Researcher: The target is a bacterial four helix bundle protein: MSEIKSYKDLLIWQKGIDIALLSYKLIKDFPKEELYALSSQIKRCSISIASNIAEGYGRHSTQSYIQFIKIARGSLCELETQLLIAQKLGFIKEEEIFFELLNQITEESKMINSFINKLELSKS

The starting nanobody, numbered sequentially along its chain, is: EVQLVESGGRLVRTGGSLRLSCAASGRTLSDSNVGWFRQAPGKEREVVAAITWDGSLTWHADFVKGRFTISRDNAKNTVYLQMNSLKPEDTAVYYCAAGKSSGGRRTVKYWGQGTQVTVSS

Structure prediction before any mutation:
């Protein structure tokens, strides 16, 4: 994809989708007691990454775009924190998938930071 | 090309200690999360411990019960697994793995060839 015609062409959006899907896979094994607690929080954070990237794109203002990409970055940090809490509580059953998800989060963070930097350089 | 090389595996007695090293050539490990895995004969590979690229977060599998500690020294481009209070059930081939971008949407793991740890009674 050499040309961006939609937010769906952005790698950071596509990876955000994959992060959400992996997060949902991991929380399937969480205790039922967490359905409206940690599991709910992880779902919201994981969905927010791709959602905020898409919303920023739809604004067509570079300033607004950067603001929403920064919100997506914040959701990514929040998700990582919640996943670590889940691991420390013993809720994670699929530990190799957990390691893989952390790798996806790390790469997404670097790609988002690079994306923000490029947008900042393009202002004015 | 990045190659991961594990070292330090050997025969030790129950209760002994061992430090494993994972080194990379061809590029730095400082941009990668790294995990230690193990596989005993006839068993599935399992996660032992992992550490984030900046060293800020670590986690360890429950079965090591604070006996093992993962750490990294990015100046030496090396990740370590300090193994204390070793038990016969820790006998396995130990592998390190690092996350690698596929150049696109997915991040994949790449592996070393492993180092044998044997714990005798």
């Amino acid at each position: 994809m050499s040309e961006i015609k939609s937010y769906k062409d952005l790698l950071i959006w596509q990876k955000g989708i994959d992060i959400a899907l992996l997060s949902y896979k991991l929380i399937k094994d969480f205790p039922k007691e967490e359905l409206y607690a940690l599991s709910s929080q992880i779902k919201r954070c994981s969905i927010s990454i791709a959602s905020n990237i898409a919303e920023g794109y739809g604004r067509h203002s570079t300033q607004s775009y950067i603001q929403f990409i920064k919100i997506a970055r914040g959701s990514l940090c929040e998700l990582e924190t919640q996943l670590l809490i889940a691991q420390k509580l013993g809720f994670i059953k699929e530990e190799e998938i957990f390691f893989e998800l952390l790798n996806q989060i790390t790469e997404e963070s670097k790609m988002i930071n690079s994306f923000i930097n490029k947008l900042e350089l393009s202002k004015s | 090309e990045v190659q991961l090389v594990e070292s330090g595996g050997r025969l030790v007695r129950t209760g002994g200690s061992l430090r494993l090293s994972c080194a990379a050539s061809g590029r730095t490990l400082s941009d990668s999360n790294v995990g230690w895995f193990r596989q005993a004969p006839g068993k599935e590979r399992e996660v032992v411990a992992a550490i984030t690229w900046d060293g800020s977060l670590t986690w360890h599998a429950d079965f090591v019960k604070g006996r093992f500690t993962i750490s990294r020294d990015n100046a030496k481009n090396t990740v370590y697994l300090q193994m204390n209070s070793l038990k016969p059930e820790d006998t396995a081939v130990y592998y390190c793995a690092a996350g690698k971008s596929s150049g696109g949407r997915r991040t994949v793991k790449y592996w070393g060839q492993g180092t044998q740890v044997t714990v005798s009674s």

All structures and binding outcomes here are computed predictions, not measurements.

How does Asp31Phe with Thr52Gln in the binder rate for affinity: positive, negative or null?

Modeller: Strongly negative, by prediction. Binder Asp31 in CDR1 hydrogen-bonds through its backbone to target Lys110, while binder Thr52 in CDR2 has no steady contact. The variant has no reliable pose, so contacts cannot explain the loss. The starting nanobody remains the parent sequence.

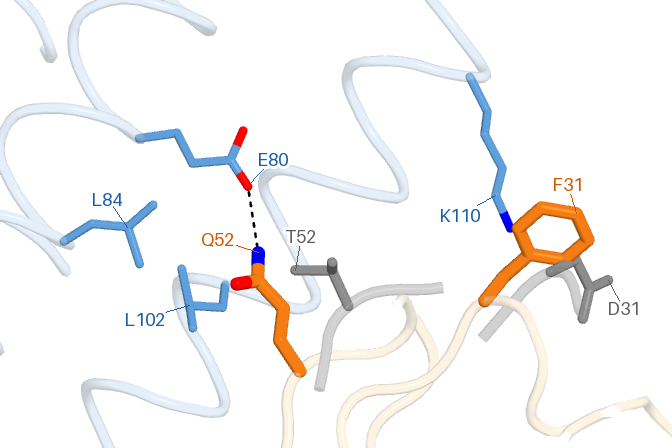
Asp31Phe and Thr52Gln, with old side chains gray, new ones orange, and target Glu80, Leu84, Leu102 and Lys110 blue. Each close-up shows one of several predicted models, with close polar atoms joined by dashes; the description keeps to bonds found in a majority of the models.

Researcher: Is the Leu57Ile, Gly104Met design worth synthesizing for tighter binding?

Modeller: No, it is expected to bind far worse. Binder Leu57 in CDR2 rests against target Leu84, and binder Gly104 in CDR3 grazes target Leu11, Lys15 and Glu107. With both replaced, the nanobody cannot be placed with confidence, and either substitution could be responsible.

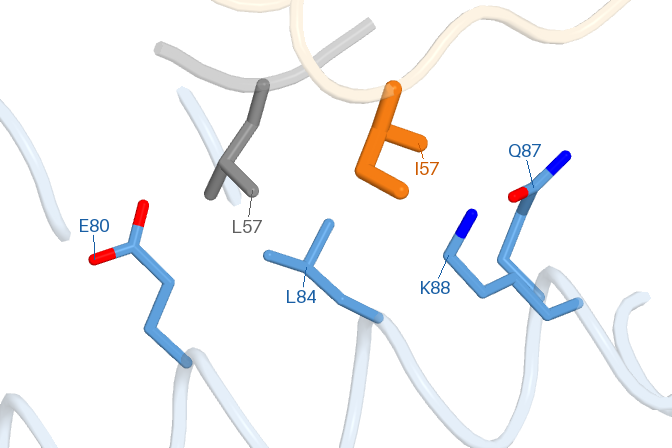
Leu57Ile with target Glu80, Leu84, Gln87 and Lys88.

Researcher: Relative to the parent sequence, is Leu57Asn with Arg105Asn tighter or looser?

Modeller: Looser, as modelled. Binder Asn57 still meets target Leu84, but sets a polar amide against a hydrophobic side chain. In CDR3, Asn105 adds hydrogen bonds to target Gln14 and the Lys15 backbone, yet gives up arginine's salt bridge to target Asp18. Either cost may outweigh the new bonds.

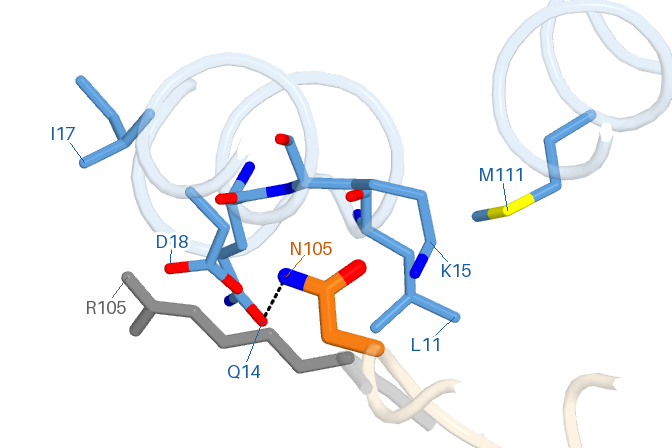
Arg105Asn with target Leu11, Gln14, Lys15 and Asp18.

Researcher: Is Asp31Asn with Gly104Leu predicted to be an improvement?

Modeller: No, it is a large predicted step backward, with no dependable pose. The binder loses a negative charge near target Lys110 and gains bulk at position 104. Both methionine and leucine there accompany losses, so the loop may need glycine, though neither appears alone.

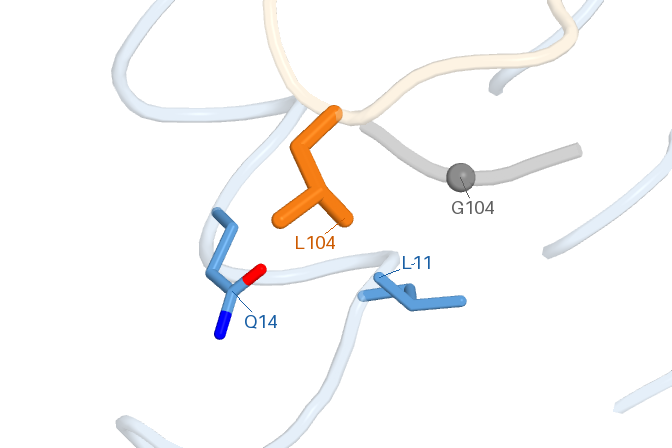
Gly104Leu, laid onto the parent's pose, with target Leu11 and Gln14.

Researcher: Is the Ser32Tyr, Val34Met design predicted to bind more strongly?

Modeller: No, it is predicted to bind much more weakly. In the binder's CDR1, Ser32 has no lasting contact and Val34 only brushes target Phe99. The variant's placement is uncertain, and such sparse contacts leave the drop unexplained.

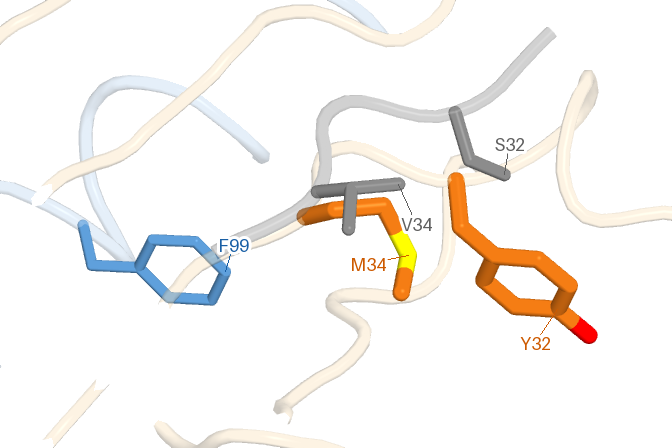
Val34Met and Ser32Tyr with target Phe99.

Researcher: How do Val34Ala, Thr52Arg and Gly99Asn together rate for affinity?

Modeller: Strongly negative in the prediction. Binder Val34 and Gly99 lightly touch target Phe99 and Asn103, respectively, and binder Thr52 has no steady partner. No trustworthy complex emerges. With so little direct contact to lose, altered loop shape is one possible cause.

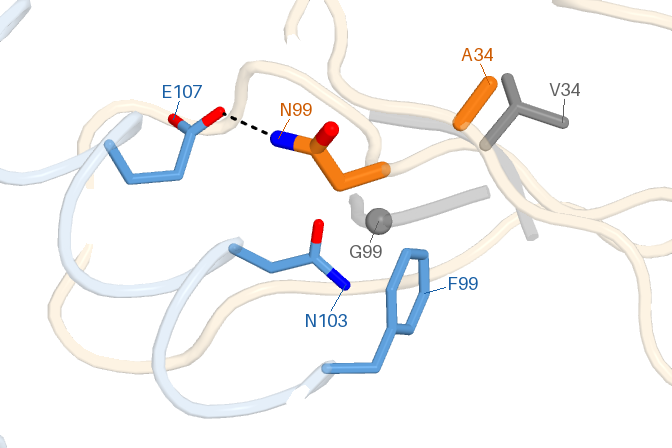
Gly99Asn and Val34Ala with target Phe99, Asn103 and Glu107.

Researcher: Is a design with Gly35Arg, Arg105Gln and Arg106Tyr worth making?

Modeller: No, its computed binding is far worse and its pose unresolved. Binder Gly35 skims target Phe99, where a long, charged arginine may fit poorly. Glutamine cannot replace binder Arg105's salt bridge to target Asp18. Binder Arg106 has only marginal contact with target Lys15 and Glu107.

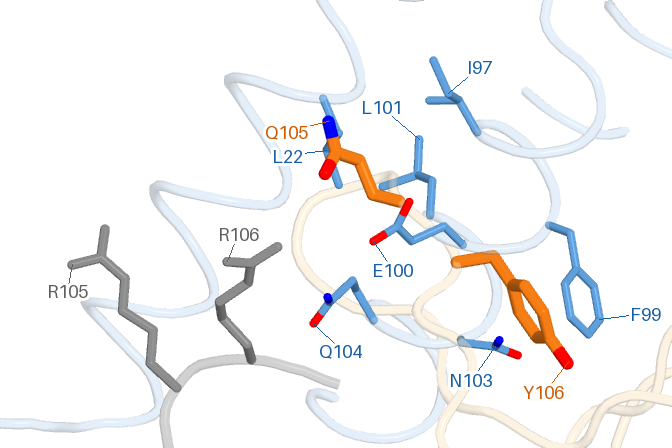
Arg105Gln and Arg106Tyr, laid onto the parent's pose, with target residues including Leu22, Phe99, Glu100 and Gln104.

Researcher: Do Ser32Gly, Ser101Trp and Arg105His make a tighter or a looser binder?

Modeller: Much looser, the prediction says, with no settled pose. Binder Ser101 hydrogen-bonds to target Glu107, a role that bulky tryptophan may not fill, and mostly neutral histidine is a poor stand-in for arginine beside target Asp18. Binder Ser32 has no steady contact to lose.

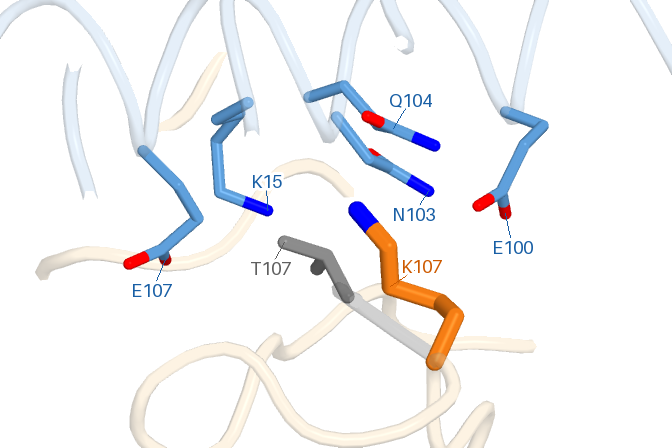
Thr107Lys with target Lys15, Glu100, Asn103, Gln104 and Glu107.

Researcher: Is Val34Phe with Ala50Met and Thr107Lys an improvement on the parent sequence?

Modeller: No, it is modelled as a large step backward, without a reliable pose. Binder Val34 and Ala50 both lie by target Phe99, so larger side chains may crowd that ring. Binder Thr107 hydrogen-bonds to target Lys15, Gln104 and Glu107, an arrangement lysine is unlikely to reproduce.

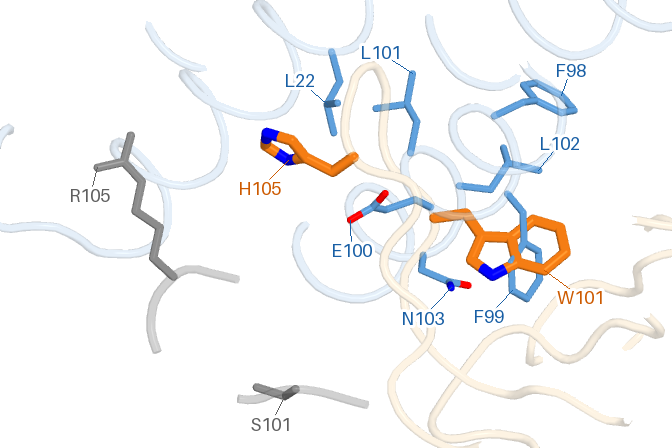
Arg105His and Ser101Trp, laid onto the parent's pose, with target residues including Leu22, Phe99, Glu100 and Asn103.

Researcher: Is Leu57Phe with Lys109Tyr predicted to bind more strongly?

Modeller: Yes, much more strongly by prediction, and it becomes the parent sequence. Binder Phe57 keeps target Leu84 and reaches Lys88, which also gains a hydrogen bond from the backbone of binder Thr58. Binder Tyr109 gives up lysine's salt bridge to target Glu96, stays on Phe99, and extends over Glu100 and Asn103, hydrogen-bonding to the latter. Binder Thr107 loses its contacts with target Lys15, Asn103 and Gln104. Broader aromatic packing plausibly outweighs these losses, although neither substitution can be credited alone.

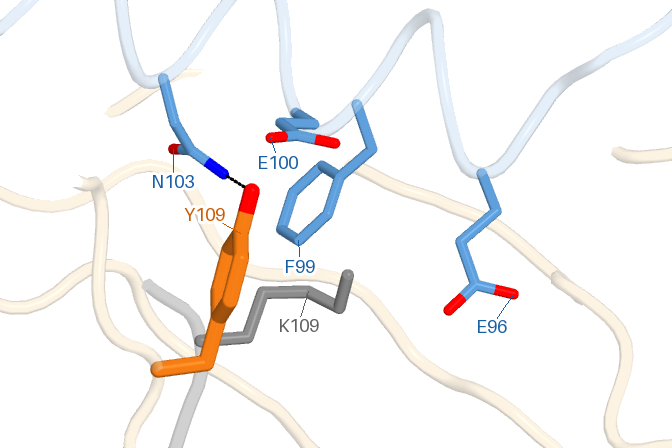
Lys109Tyr with target Glu96, Phe99, Glu100 and Asn103.

Researcher: Is Gly35Tyr with Gly103Asn positive, negative or null for affinity?

Modeller: Strongly negative, as computed. Binder Gly35 lies at the edge of target Phe99, and binder Gly103 grazes target Leu11, Glu107 and Met111. The variant has no convincing placement. Added side chains may crowd these spots or restrict the backbone.

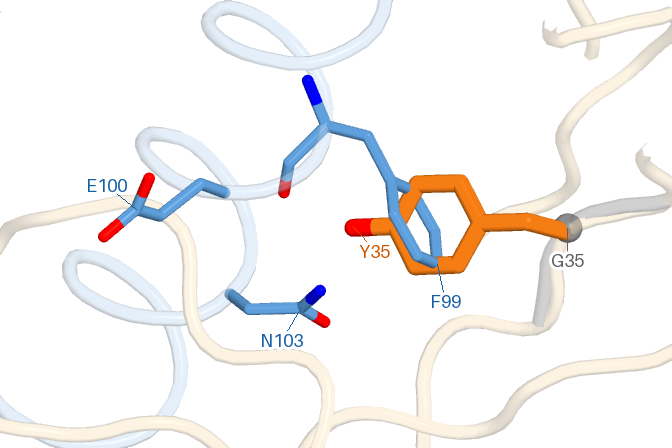
Gly35Tyr, laid onto the parent's pose, with target Phe99, Glu100 and Asn103.

Researcher: Is the Thr52Leu, Gly99Pro, Lys100Asp design worth synthesizing?

Modeller: Likely yes: it is predicted to bind better and becomes the parent sequence. Binder Pro99 packs against target Asn103, which glycine only brushes, and binder Leu52 makes faint contact with target Glu80, Leu84 and Leu102. Binder Asp100 loses lysine's slight touch on target Glu107. Elsewhere, binder Tyr109 gains a hydrogen bond to target Glu100, while binder Thr58 loses its bond to target Lys88. Proline may steady CDR3, but the three effects cannot be separated.

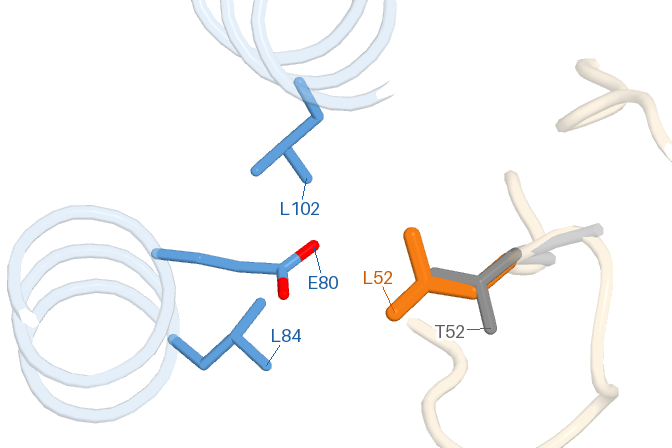
Thr52Leu with target Glu80, Leu84 and Leu102.

Researcher: With Asn33Ser, Phe57Leu and Tyr109Ala, is binding tighter or looser?

Modeller: Far looser in the prediction, with no clear pose. Binder Asn33 hydrogen-bonds to target Asn103 and Thr106, which serine may be too short to reach. The design also removes the ring covering target Leu84, Gln87 and Lys88 and the one covering Phe99, Glu100 and Asn103, probably weakening several anchors at once.

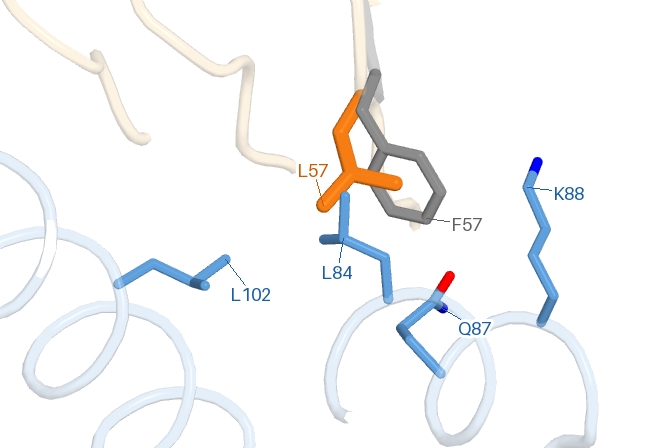
Phe57Leu, laid onto the parent's pose, with target Leu84, Gln87, Lys88 and Leu102.

Researcher: Do Asp31Asn, Gly103Pro and Tyr109Trp improve on the parent sequence?

Modeller: No, the predicted setback is large. Binder Asn31 keeps the backbone hydrogen bond to target Lys110 but loses the packing and salt bridge that aspartate makes in this parent. Binder Pro103 has no steady contact. Binder Trp109 still lies on target Phe99 and Asn103 and bonds to Glu100, but no longer bonds to Asn103. New contacts from binder Asn33 to target Phe99 and binder Thr107 to target Glu100 apparently do not compensate.

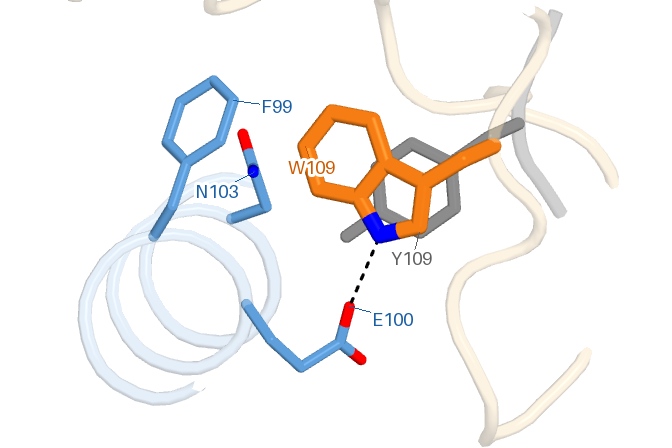
Tyr109Trp with target Phe99, Glu100 and Asn103.

Researcher: Is the Trp53Tyr, Gly103His, Arg105Phe design expected to bind more strongly?

Modeller: No, weaker binding is expected. Binder Tyr53 sits more firmly on target Thr106, while binder His103 only skims target Leu11 and Lys15. Binder Phe105 moves to target Leu21 and Leu22, abandoning arginine's contacts with Gln14, Lys15 and Asp18. Binder Thr107 gains hydrogen bonds to target Glu100, but binder Tyr109 stops packing against target Glu100 and Asn103. The lost salt bridge and packing may account for the decline.

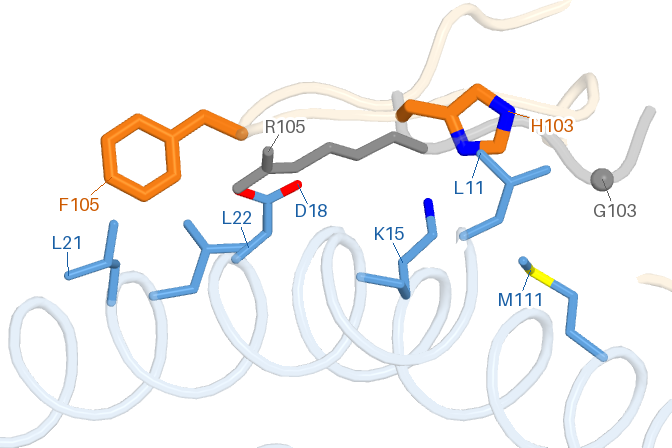
Arg105Phe and Gly103His, with the parent laid onto the new pose, and target Leu11, Lys15, Asp18, Leu21 and Leu22.

Researcher: How do Phe57Met, Gly103Val and Tyr109Lys rate for affinity?

Modeller: Strongly negative, as modelled. Binder Met57 retains target Leu84 and Lys88 but loses Gln87, and binder Val103 finds no stable partner. Binder Lys109 stays on target Phe99 and restores the Glu96 salt bridge, seemingly a poor trade for tyrosine's hold on target Glu100 and Asn103.

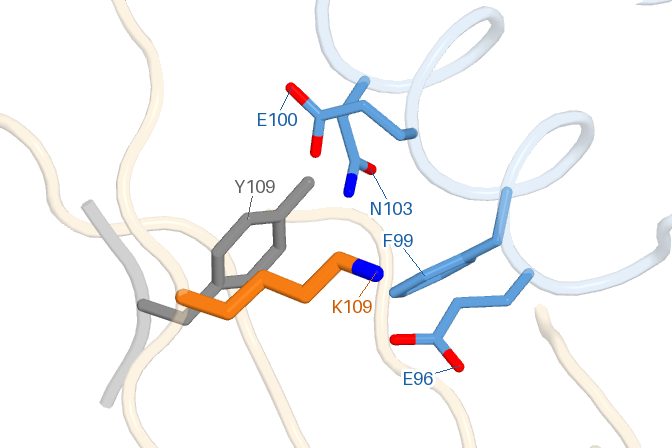
Tyr109Lys with target Glu96, Phe99, Glu100 and Asn103.

Researcher: Is Phe57Leu with Tyr109Lys worth making for tighter binding?

Modeller: No, it is predicted to bind far worse. Binder Leu57 reaches only target Leu84, and binder Lys109 again exchanges target Glu100 and Asn103 for Glu96. Binder Thr107 recovers its hydrogen bonds to target Lys15 and Gln104 without rescuing the design. This reversal supports the value of the two aromatic residues as a pair.

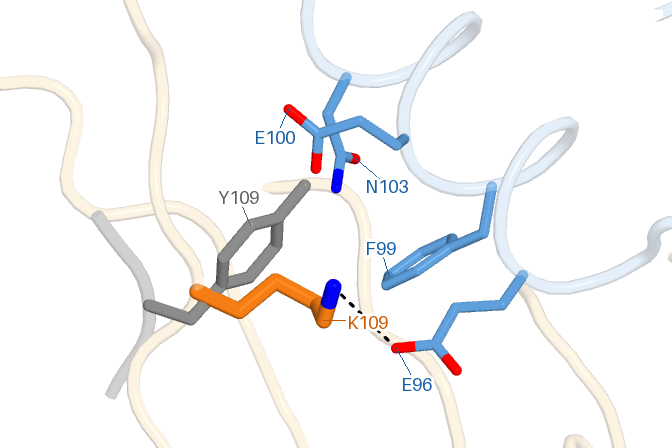
Tyr109Lys with target Glu96, Phe99, Glu100 and Asn103.

Researcher: Which design is best overall?

Modeller: The one carrying Thr52Leu, Leu57Phe, Gly99Pro, Lys100Asp and Lys109Tyr. It has a confidently modelled interface and is predicted to bind far better than the start. Its sequence is: EVQLVESGGRLVRTGGSLRLSCAASGRTLSDSNVGWFRQAPGKEREVVAAILWDGSFTWHADFVKGRFTISRDNAKNTVYLQMNSLKPEDTAVYYCAAPDSSGGRRTVYYWGQGTQVTVSS

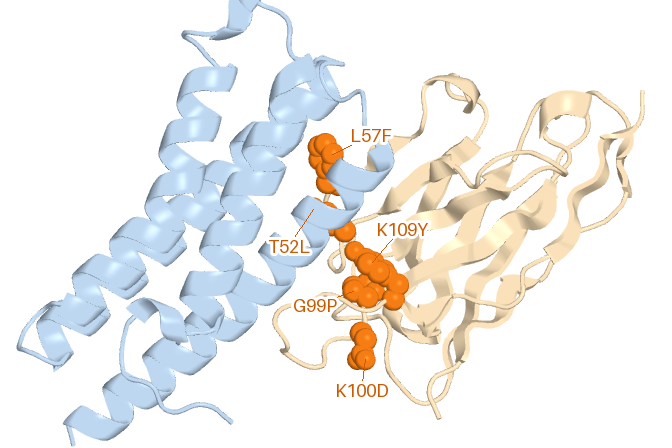
The final complex, with the target pale blue, the binder pale orange and side chains that differ from the start as orange spheres.

Researcher: What does this target want from a binder?

Modeller: The predictions favor two aromatic binder residues together: Phe57 across target Leu84, Gln87 and Lys88, and Tyr109 on target Phe99, with hydrogen bonds to Glu100 and Asn103. Binder Phe37, Ala50 and Trp59 add hydrophobic packing around target Phe99, and binder Val47 rests on target Glu95 and Glu96. Binder Pro99, against target Asn103, is favored in company with binder Leu52 and Asp100.

Among polar contacts, they favor the binder's positive Arg105 by target Asp18, its negative Asp31 by target Lys110, and its Asn33 amide by target Asn103 and Thr106.

They disfavor designs that remove those charges, replace either of the two aromatics, change binder Val34, or enlarge binder Gly35, Gly103 or Gly104. Every design combines substitutions, so each preference at a single position remains an inference.